The target is a GIY-YIG domain-containing protein from Cyanophyceae.

Target sequence: MTSGIYIMTNKSNGNRYVGYSENIEVSYAENIRQLKEGTFGKKFESLVRDFETFGENAFICGVLEVTANDSSLMEKRSKYWKDLIQSEYNQHSS

Starting minibinder sequence: QREAEFRQLLRDIVFRLAELGAAGQSPAEFSVNEEPVDIIARINELLDDIQARGPTADDLQELRAELRALA

Modelled complex:
């Protein structure tokens, strides 16, 4: 059970998605399940399309930062990482 | 120049660390590996400084050394 900031990386093109969660392992598994089932949110259209195109085996998950389980802190730190690396799948996501 | 190299080194380090953490695991069965997390935590202190003032040649040398250690 690890709370913090995580990253999904598409090995085929280098595109990245930054997220945060109180339980990274659970949230990543749920994201993969939703992408496979077509129930992942359509506001991340480029991630959805790339997942369909390249398949789940193109994606790897990593932890960027372990944080206290504090949603305000996690939101602030996730924005820091999104801005720092300019994660491609997070652009236009609001 | 230094900004572009910084962003490339950061991309390489983050990718390499994710590969190490994911070794032997499928995407749906990911579990957190503490070794990459400790390395990222140390680098985060350097990254905060770089964000505040821009990367120096010494910062880039340190990042290159971290990437080599991960190879």
């Amino acid at each position: 059970m690890t709370s913090g900031i995580y990253i999904m990386t598409n090995k085929s093109n280098g595109n990245r998605y930054v997220g945060y969660s109180e339980n990274i392992e659970v949230s990543y598994a749920e994201n993969i399940r939703q992408l496979k089932e077509g129930t992942f949110g359509k506001k991340f259209e480029s991630l959805v399309r790339d997942f369909e195109t390249f398949g789940e085996n193109a994606f790897i998950c990593g932890v960027l930062e372990v944080t206290a389980n504090d949603s305000s802190l996690m939101e602030k730190r996730s924005k820091y990482w999104k801005d720092l690396i300019q994660s491609e799948y997070n652009q236009h996501s609001s | 120049q230094r900004e572009a190299e910084f962003r490339q080194l950061l991309r390489d380090i983050v990718f390499r660390l994710a590969e190490l953490g994911a070794a032997g695991q499928s995407p749906a069965e990911f579990s957190v590996n503490e070794e990459p997390v400790d390395i990222i935590a140390r680098i985060n202190e350097l990254l905060d400084d770089i964000q505040a003032r821009g990367p120096t040649a010494d910062d880039l040398q340190e990042l290159r050394a971290e990437l080599r250690a991960l190879a």

All structures and binding outcomes here are predictions from computer models, not measurements.

## Trial 1: Positions 6 and 32

The starting binder is the first reference, the design to beat. Its F6 rests on target L84, while its loop residue V32 touches target T2, E25 and V63 and makes a backbone hydrogen bond to E25. What happens with F to Y at position 6 and V to I at position 32?

Result: Predicted binding is reduced, and the binder has no reliable placement. Both swaps add bulk, so crowding is possible, but neither can be singled out.

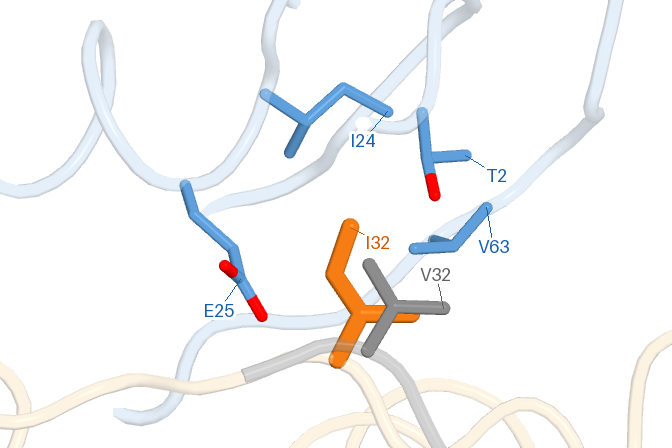
V to I at position 32, with the old side chain gray, the new one orange, and target T2, I24, E25 and V63 blue. Throughout, dashed lines are the polar contacts of just the one model drawn; the text counts only contacts that most of the models share.

## Trial 2: Positions 31 and 47

Binder S31, in the loop, grazes target E25, and L47, on helix 2, brushes target Y80, W81 and L84. How do S to D at position 31 and L to F at position 47 fare?

Result: The pair reduces predicted binding and leaves the pose uncertain. Aspartate may repel target E25, or the rigid phenyl ring may fit poorly.

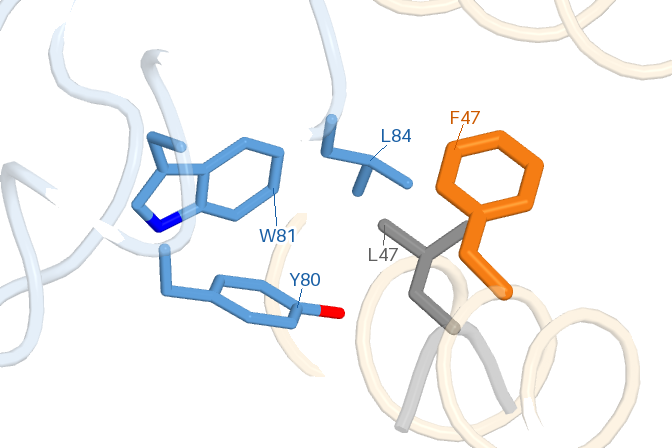
L to F at position 47, beside target Y80, W81 and L84.

## Trial 3: Positions 10 and 30

On binder helix 1, L10 meets target L84 and I85. In the loop, F30 lies against target Y28, C61 and V63. What follows from L to F at position 10 and F to G at position 30?

Result: Predicted binding is reduced, with no dependable pose. Glycine removes the ring and loosens the backbone, a plausible cost, though extra bulk at position 10 could also contribute.

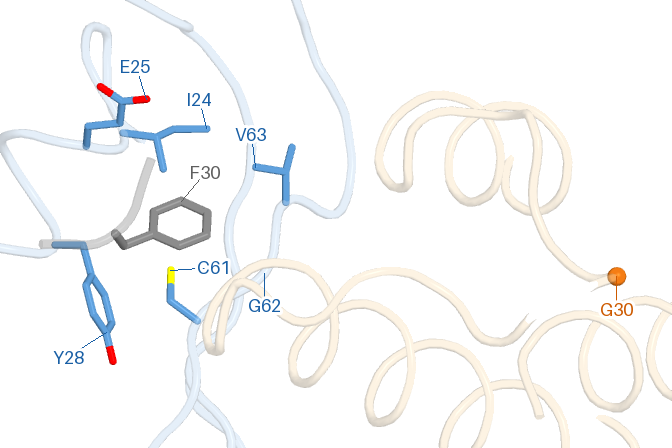
F to G at position 30, overlaid on the reference pose near target Y28, C61 and V63.

## Trial 4: Positions 18 and 37

Binder A18, on helix 1, touches target I60, and V37, on helix 2, touches target V63 and V66. What about A to K at position 18 with V to I at position 37?

Result: Predicted binding is sharply reduced, and the complex cannot be modelled with confidence. A long, charged lysine may suit the nonpolar I60 poorly, or isoleucine may crowd its neighbors.

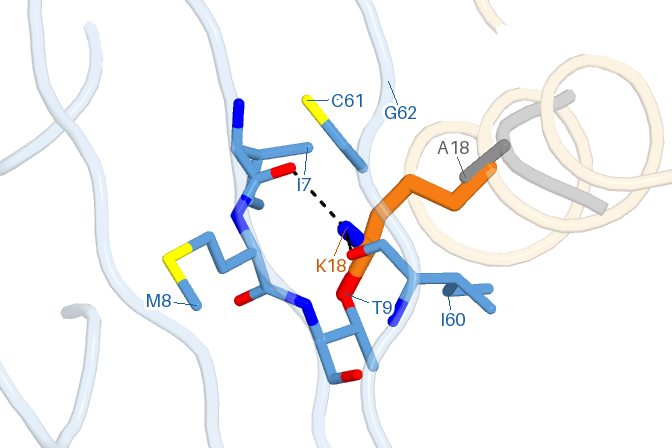
A to K at position 18, near target I7, T9 and I60.

## Trial 5: Positions 11 and 28

Binder R11, on helix 1, forms a salt bridge with target E88, hydrogen-bonds to the target backbone at G14 and lies against target R16 despite their like charges. Loop residue A28 skims target A29. What comes of R to V at position 11 and A to V at position 28?

Result: Predicted binding is greatly reduced, with no trustworthy pose. Valine cannot supply arginine's charge or side-chain hydrogen bonds, which likely matters.

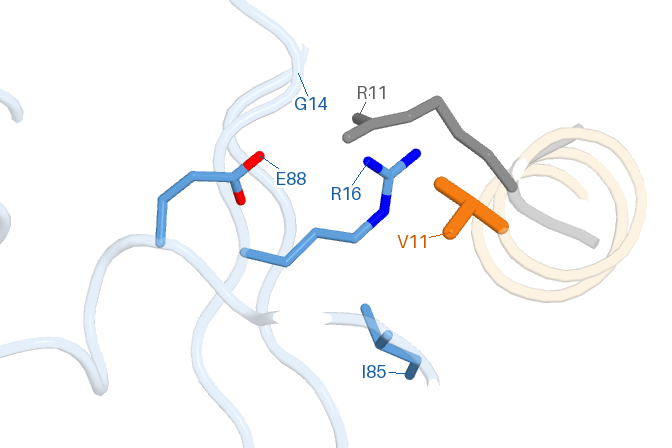
R to V at position 11, with target G14, R16, I85 and E88.

## Trial 6: Positions 47 and 51

On binder helix 2, L47 and Q51 only just reach target Y80 and L84, with L47 also brushing target W81. How does the binder respond to L to I at position 47 and Q to V at position 51?

Result: Predicted binding is greatly improved, and both swaps enter the reference. I47 stays in light contact, while V51 settles onto target Y80 and L84. Elsewhere, binder R7 gains contact with target I85, and binder P27 loses target Y28 and I32. Valine probably suits this hydrophobic patch better than polar glutamine, though the swaps are not tested separately.

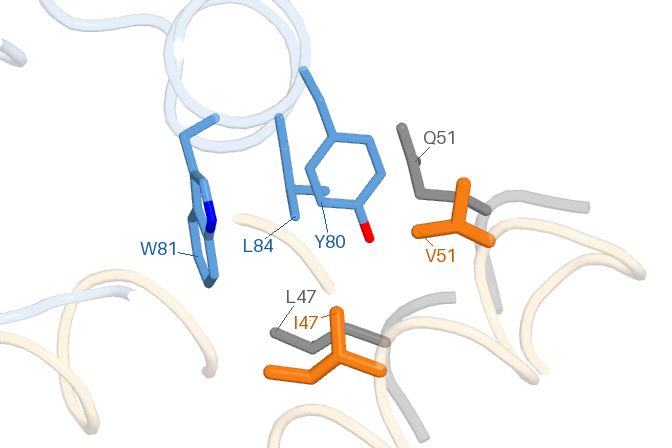
L to I at position 47 and Q to V at position 51, beside target Y80, W81 and L84.

## Trial 7: Positions 10 and 30

In the reference, L10 contacts target W81, L84 and I85, and F30 nestles among target I24, Y28, C61, G62 and V63. What do L to I at position 10 and F to R at position 30 do?

Result: They reduce predicted binding. I10 only grazes its partners, and R30 finds no lasting contact. Binder P27 loses target E56, while V32 loses target T2 and its hydrogen bond to E25. This suggests the aromatic ring helps seat the whole loop.

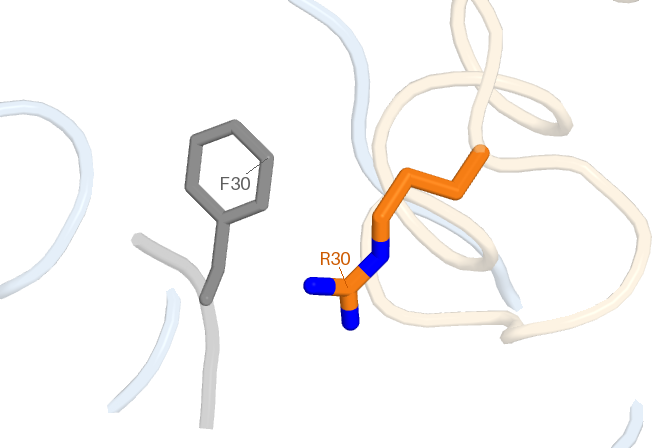
F to R at position 30, with the old binder overlaid on the new pose and no target residue near enough to draw.

## Trial 8: Positions 18 and 40

Binder A18 sits against target I60, and I40, on helix 2, against target L64. Where do A to S at position 18 and I to Q at position 40 lead?

Result: Predicted binding is improved, making this the reference. Both new residues are more polar yet keep the same partners, so the contacts do not explain the gain.

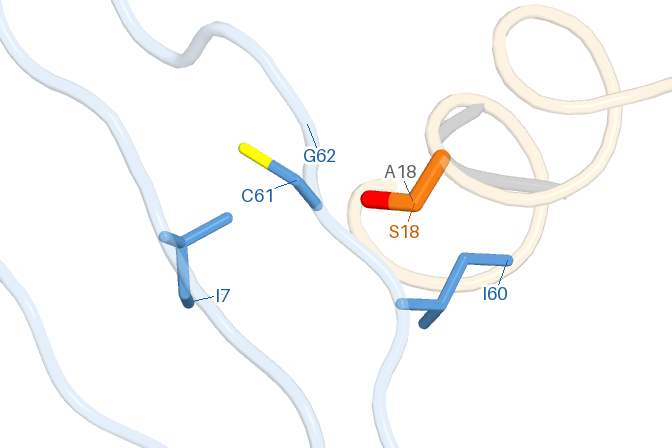
A to S at position 18, near target I7, I60, C61 and G62.

## Trial 9: Positions 6 and 32

Binder F6 still leans on target L84, and V32 on target T2, E25 and V63. What if the swaps are F to L at position 6 and V to L at position 32?

Result: Predicted binding is strongly reduced, and no clear pose emerges. Both sites stay hydrophobic, so shape probably matters at one or both.

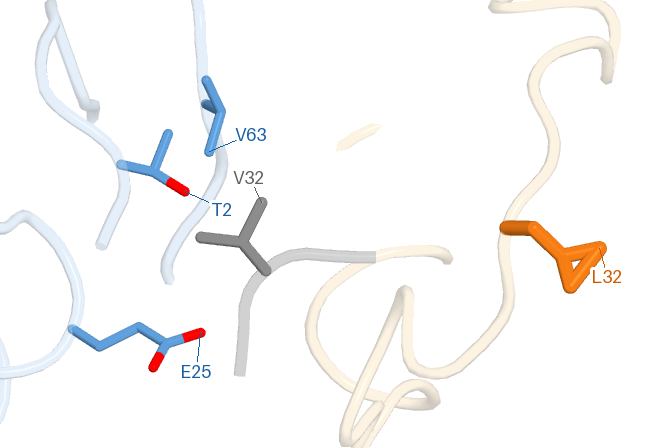
V to L at position 32, overlaid on the reference pose beside target T2, E25 and V63.

## Trial 10: Positions 6 and 7

Binder F6 touches target L84, while R7 hydrogen-bonds to that residue's backbone and contacts target Q86. How do F to I at position 6 and R to K at position 7 compare?

Result: Together they greatly reduce predicted binding, leaving the binder's placement unresolved. Isoleucine lacks the flat ring, and lysine has less reach and fewer hydrogen-bond donors than arginine. Either difference could be responsible.

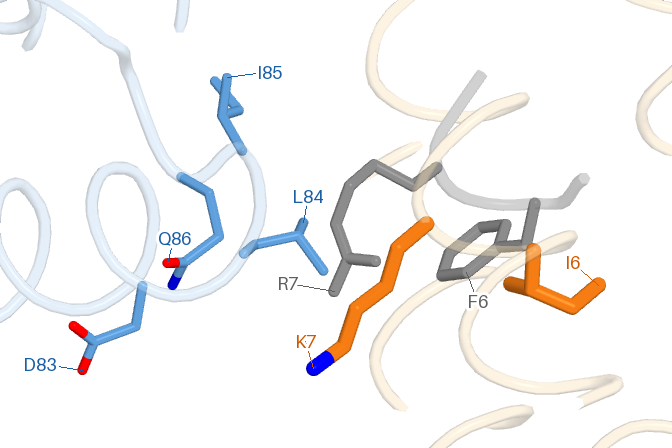
F to I at position 6 and R to K at position 7, with target D83, L84, I85 and Q86.

## Trial 11: Positions 15 and 40

On binder helix 1, F15 covers target T9, K11 and I60, while Q40 meets target L64. What is the effect of F to M at position 15 and Q to R at position 40?

Result: Predicted binding is reduced. M15 keeps the same partners, and R40 shifts to target V63. The binder loop gains contacts with target I24 and E25, but F6 loses target L84, and L10 loses target W81 and I85. Those helix 1 losses may outweigh the gains.

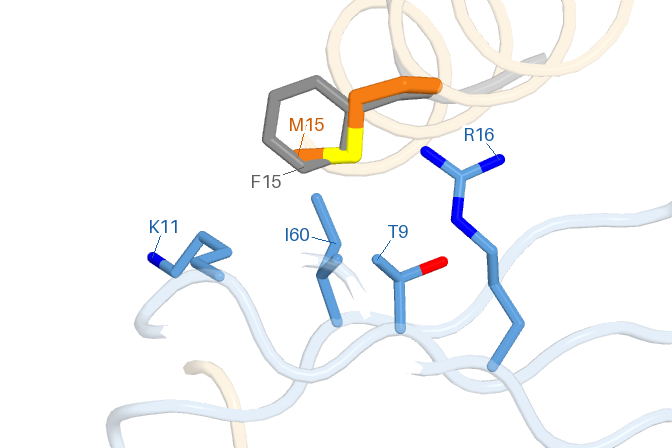
F to M at position 15, near target T9, K11, R16 and I60.

## Trial 12: Positions 11 and 28

Binder R11 now hydrogen-bonds to the target backbone at G14, I85 and Q86, alongside its ties to target R16 and E88. Binder A28 lightly touches target Y28, A29, I32, K36 and E56. What happens with R to M at position 11 and A to I at position 28?

Result: These swaps reduce predicted binding, although I28 sits more firmly on target I32 and E56. M11 still touches target R16 and I85, but the hydrogen bonds and salt bridge vanish, and binder F6, R7 and L10 also lose contacts. Nonpolar contact alone seems a poor substitute for arginine's network.

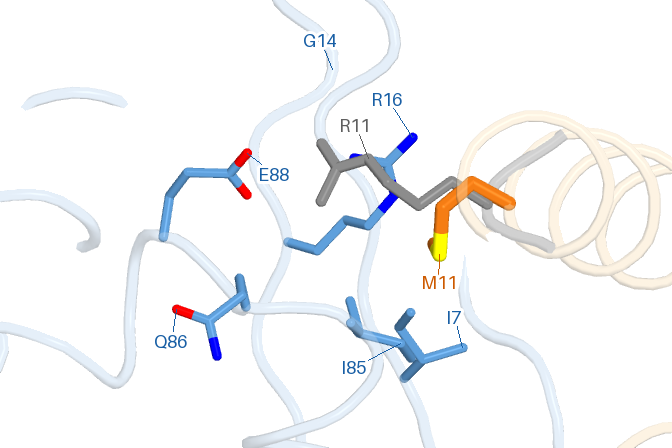
R to M at position 11, among target G14, R16, I85, Q86 and E88.

## Trial 13: Positions 11 and 32

Binder R11 holds that same network, and V32 rests on target T2, E25 and V63. What about R to K at position 11 with V to N at position 32?

Result: Predicted binding is reduced. K11 keeps the salt bridge to target E88 but loses the hydrogen bonds to target G14, I85 and Q86, while N32 makes no persistent contact. Charge alone may be insufficient at position 11, or the loop may need a nonpolar residue.

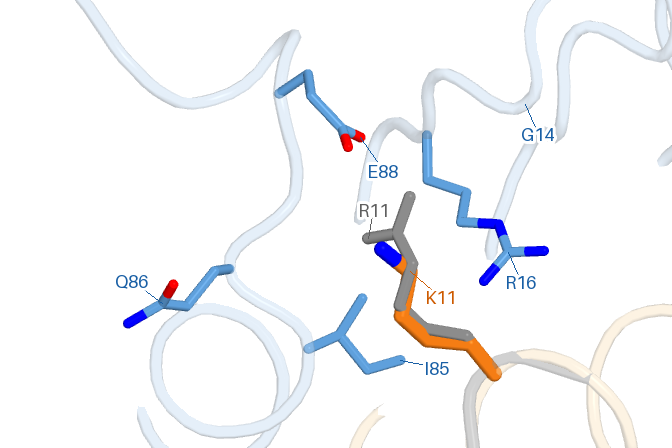
R to K at position 11, with target G14, R16, I85, Q86 and E88.

## Trial 14: Positions 10 and 38

Binder L10 touches target W81, L84 and I85, whereas D38, on helix 2, has no regular target partner. How do L to V at position 10 and D to R at position 38 fare?

Result: Predicted binding is improved, and the reference takes both swaps. V10 retains only target L84, and R38 remains unengaged, so the contacts offer no clear reason.

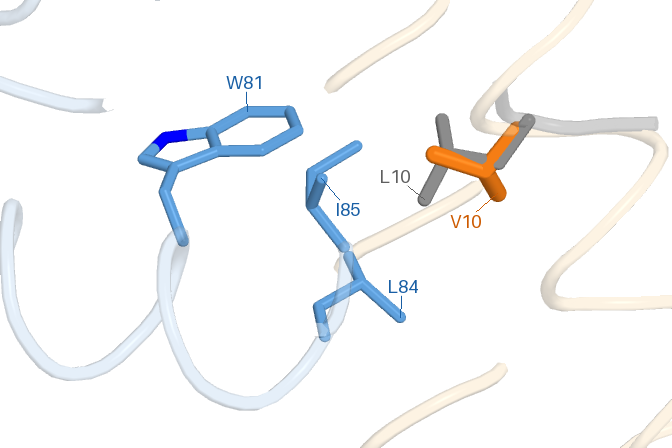
L to V at position 10, beside target W81, L84 and I85.

## Trial 15: Positions 28 and 32

Binder A28 skims target A29, I32, K36 and E56. V32 touches target T2, E25 and V63, with its backbone bonded to E25. What follows from A to S at position 28 and V to P at position 32?

Result: Predicted binding is essentially unchanged, so the reference stays. S28 remains peripheral, and P32 keeps target T2 and V63 but loses E25. Proline has no backbone hydrogen to donate, so either that bond is dispensable or something, perhaps loop rigidity, compensates.

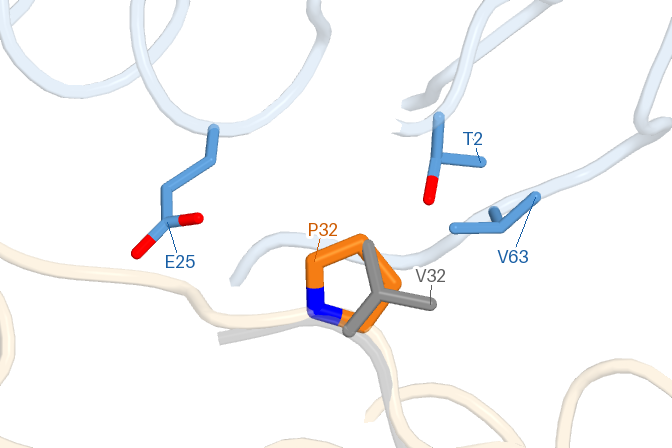
V to P at position 32, near target T2, E25 and V63.

## Trial 16: Positions 11 and 32

Binder R11 engages target G14, R16, I85 and E88, while V32 meets target T2, E25 and V63. What do R to P at position 11 and V to D at position 32 bring?

Result: Predicted binding is heavily reduced, with no reliable pose. Proline removes arginine's bonding groups and may distort helix 1, while aspartate could repel target E25.

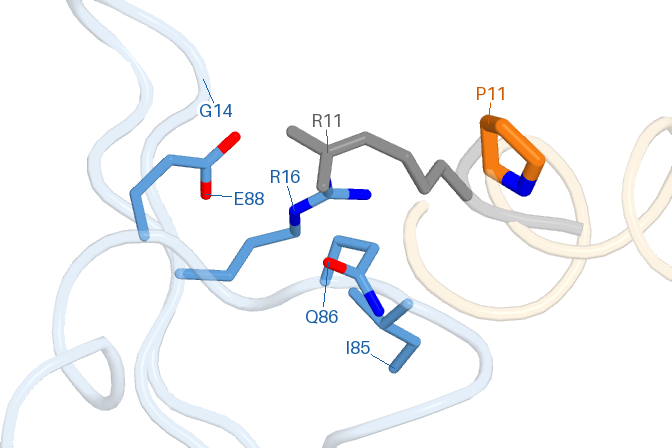
R to P at position 11, with target G14, R16, I85, Q86 and E88.

## What the predictions favor

The best design comes from trial 14 and carries the swaps of trials 6, 8 and 14. Its predicted binding is greatly improved over the start, with a confidently modelled interface.

Final sequence: QREAEFRQLVRDIVFRLSELGAAGQSPAEFSVNEEPVRIQARINELIDDIVARGPTADDLQELRAELRALA

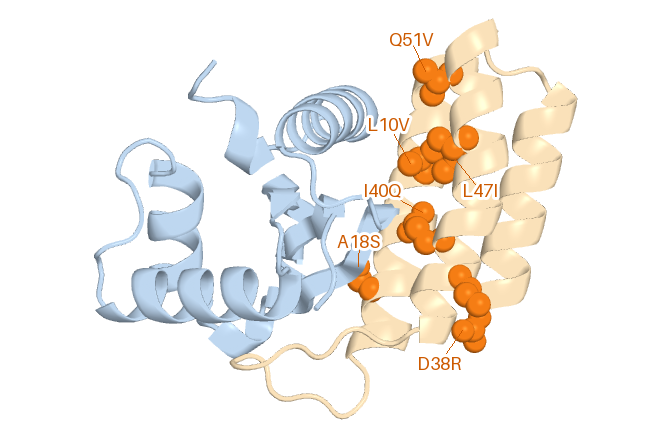
The final complex, with the target pale blue, the binder pale orange, and side chains that differ from the start as orange spheres.

Because the swaps come in pairs, preferences at single positions are inferences. On binder helix 1, the predictions favor arginines at 7 and 11 to hydrogen-bond to the target backbone, with R11 also pairing with target E88. They favor phenylalanines at 6 and 15, a compact valine at 10 and a small residue at 18.

In the binder loop, they favor F30 against target Y28 and V63, with compact, nonpolar valine or proline at 32. On helix 2, they favor Q40 against target L64, and I47 with V51 at the hydrophobic patch around target Y80 and L84.

The changes to avoid, by these predictions, are removing the ring at binder position 30, replacing F6 or R11, putting a long charged residue at 18, and placing larger or polar side chains at 32.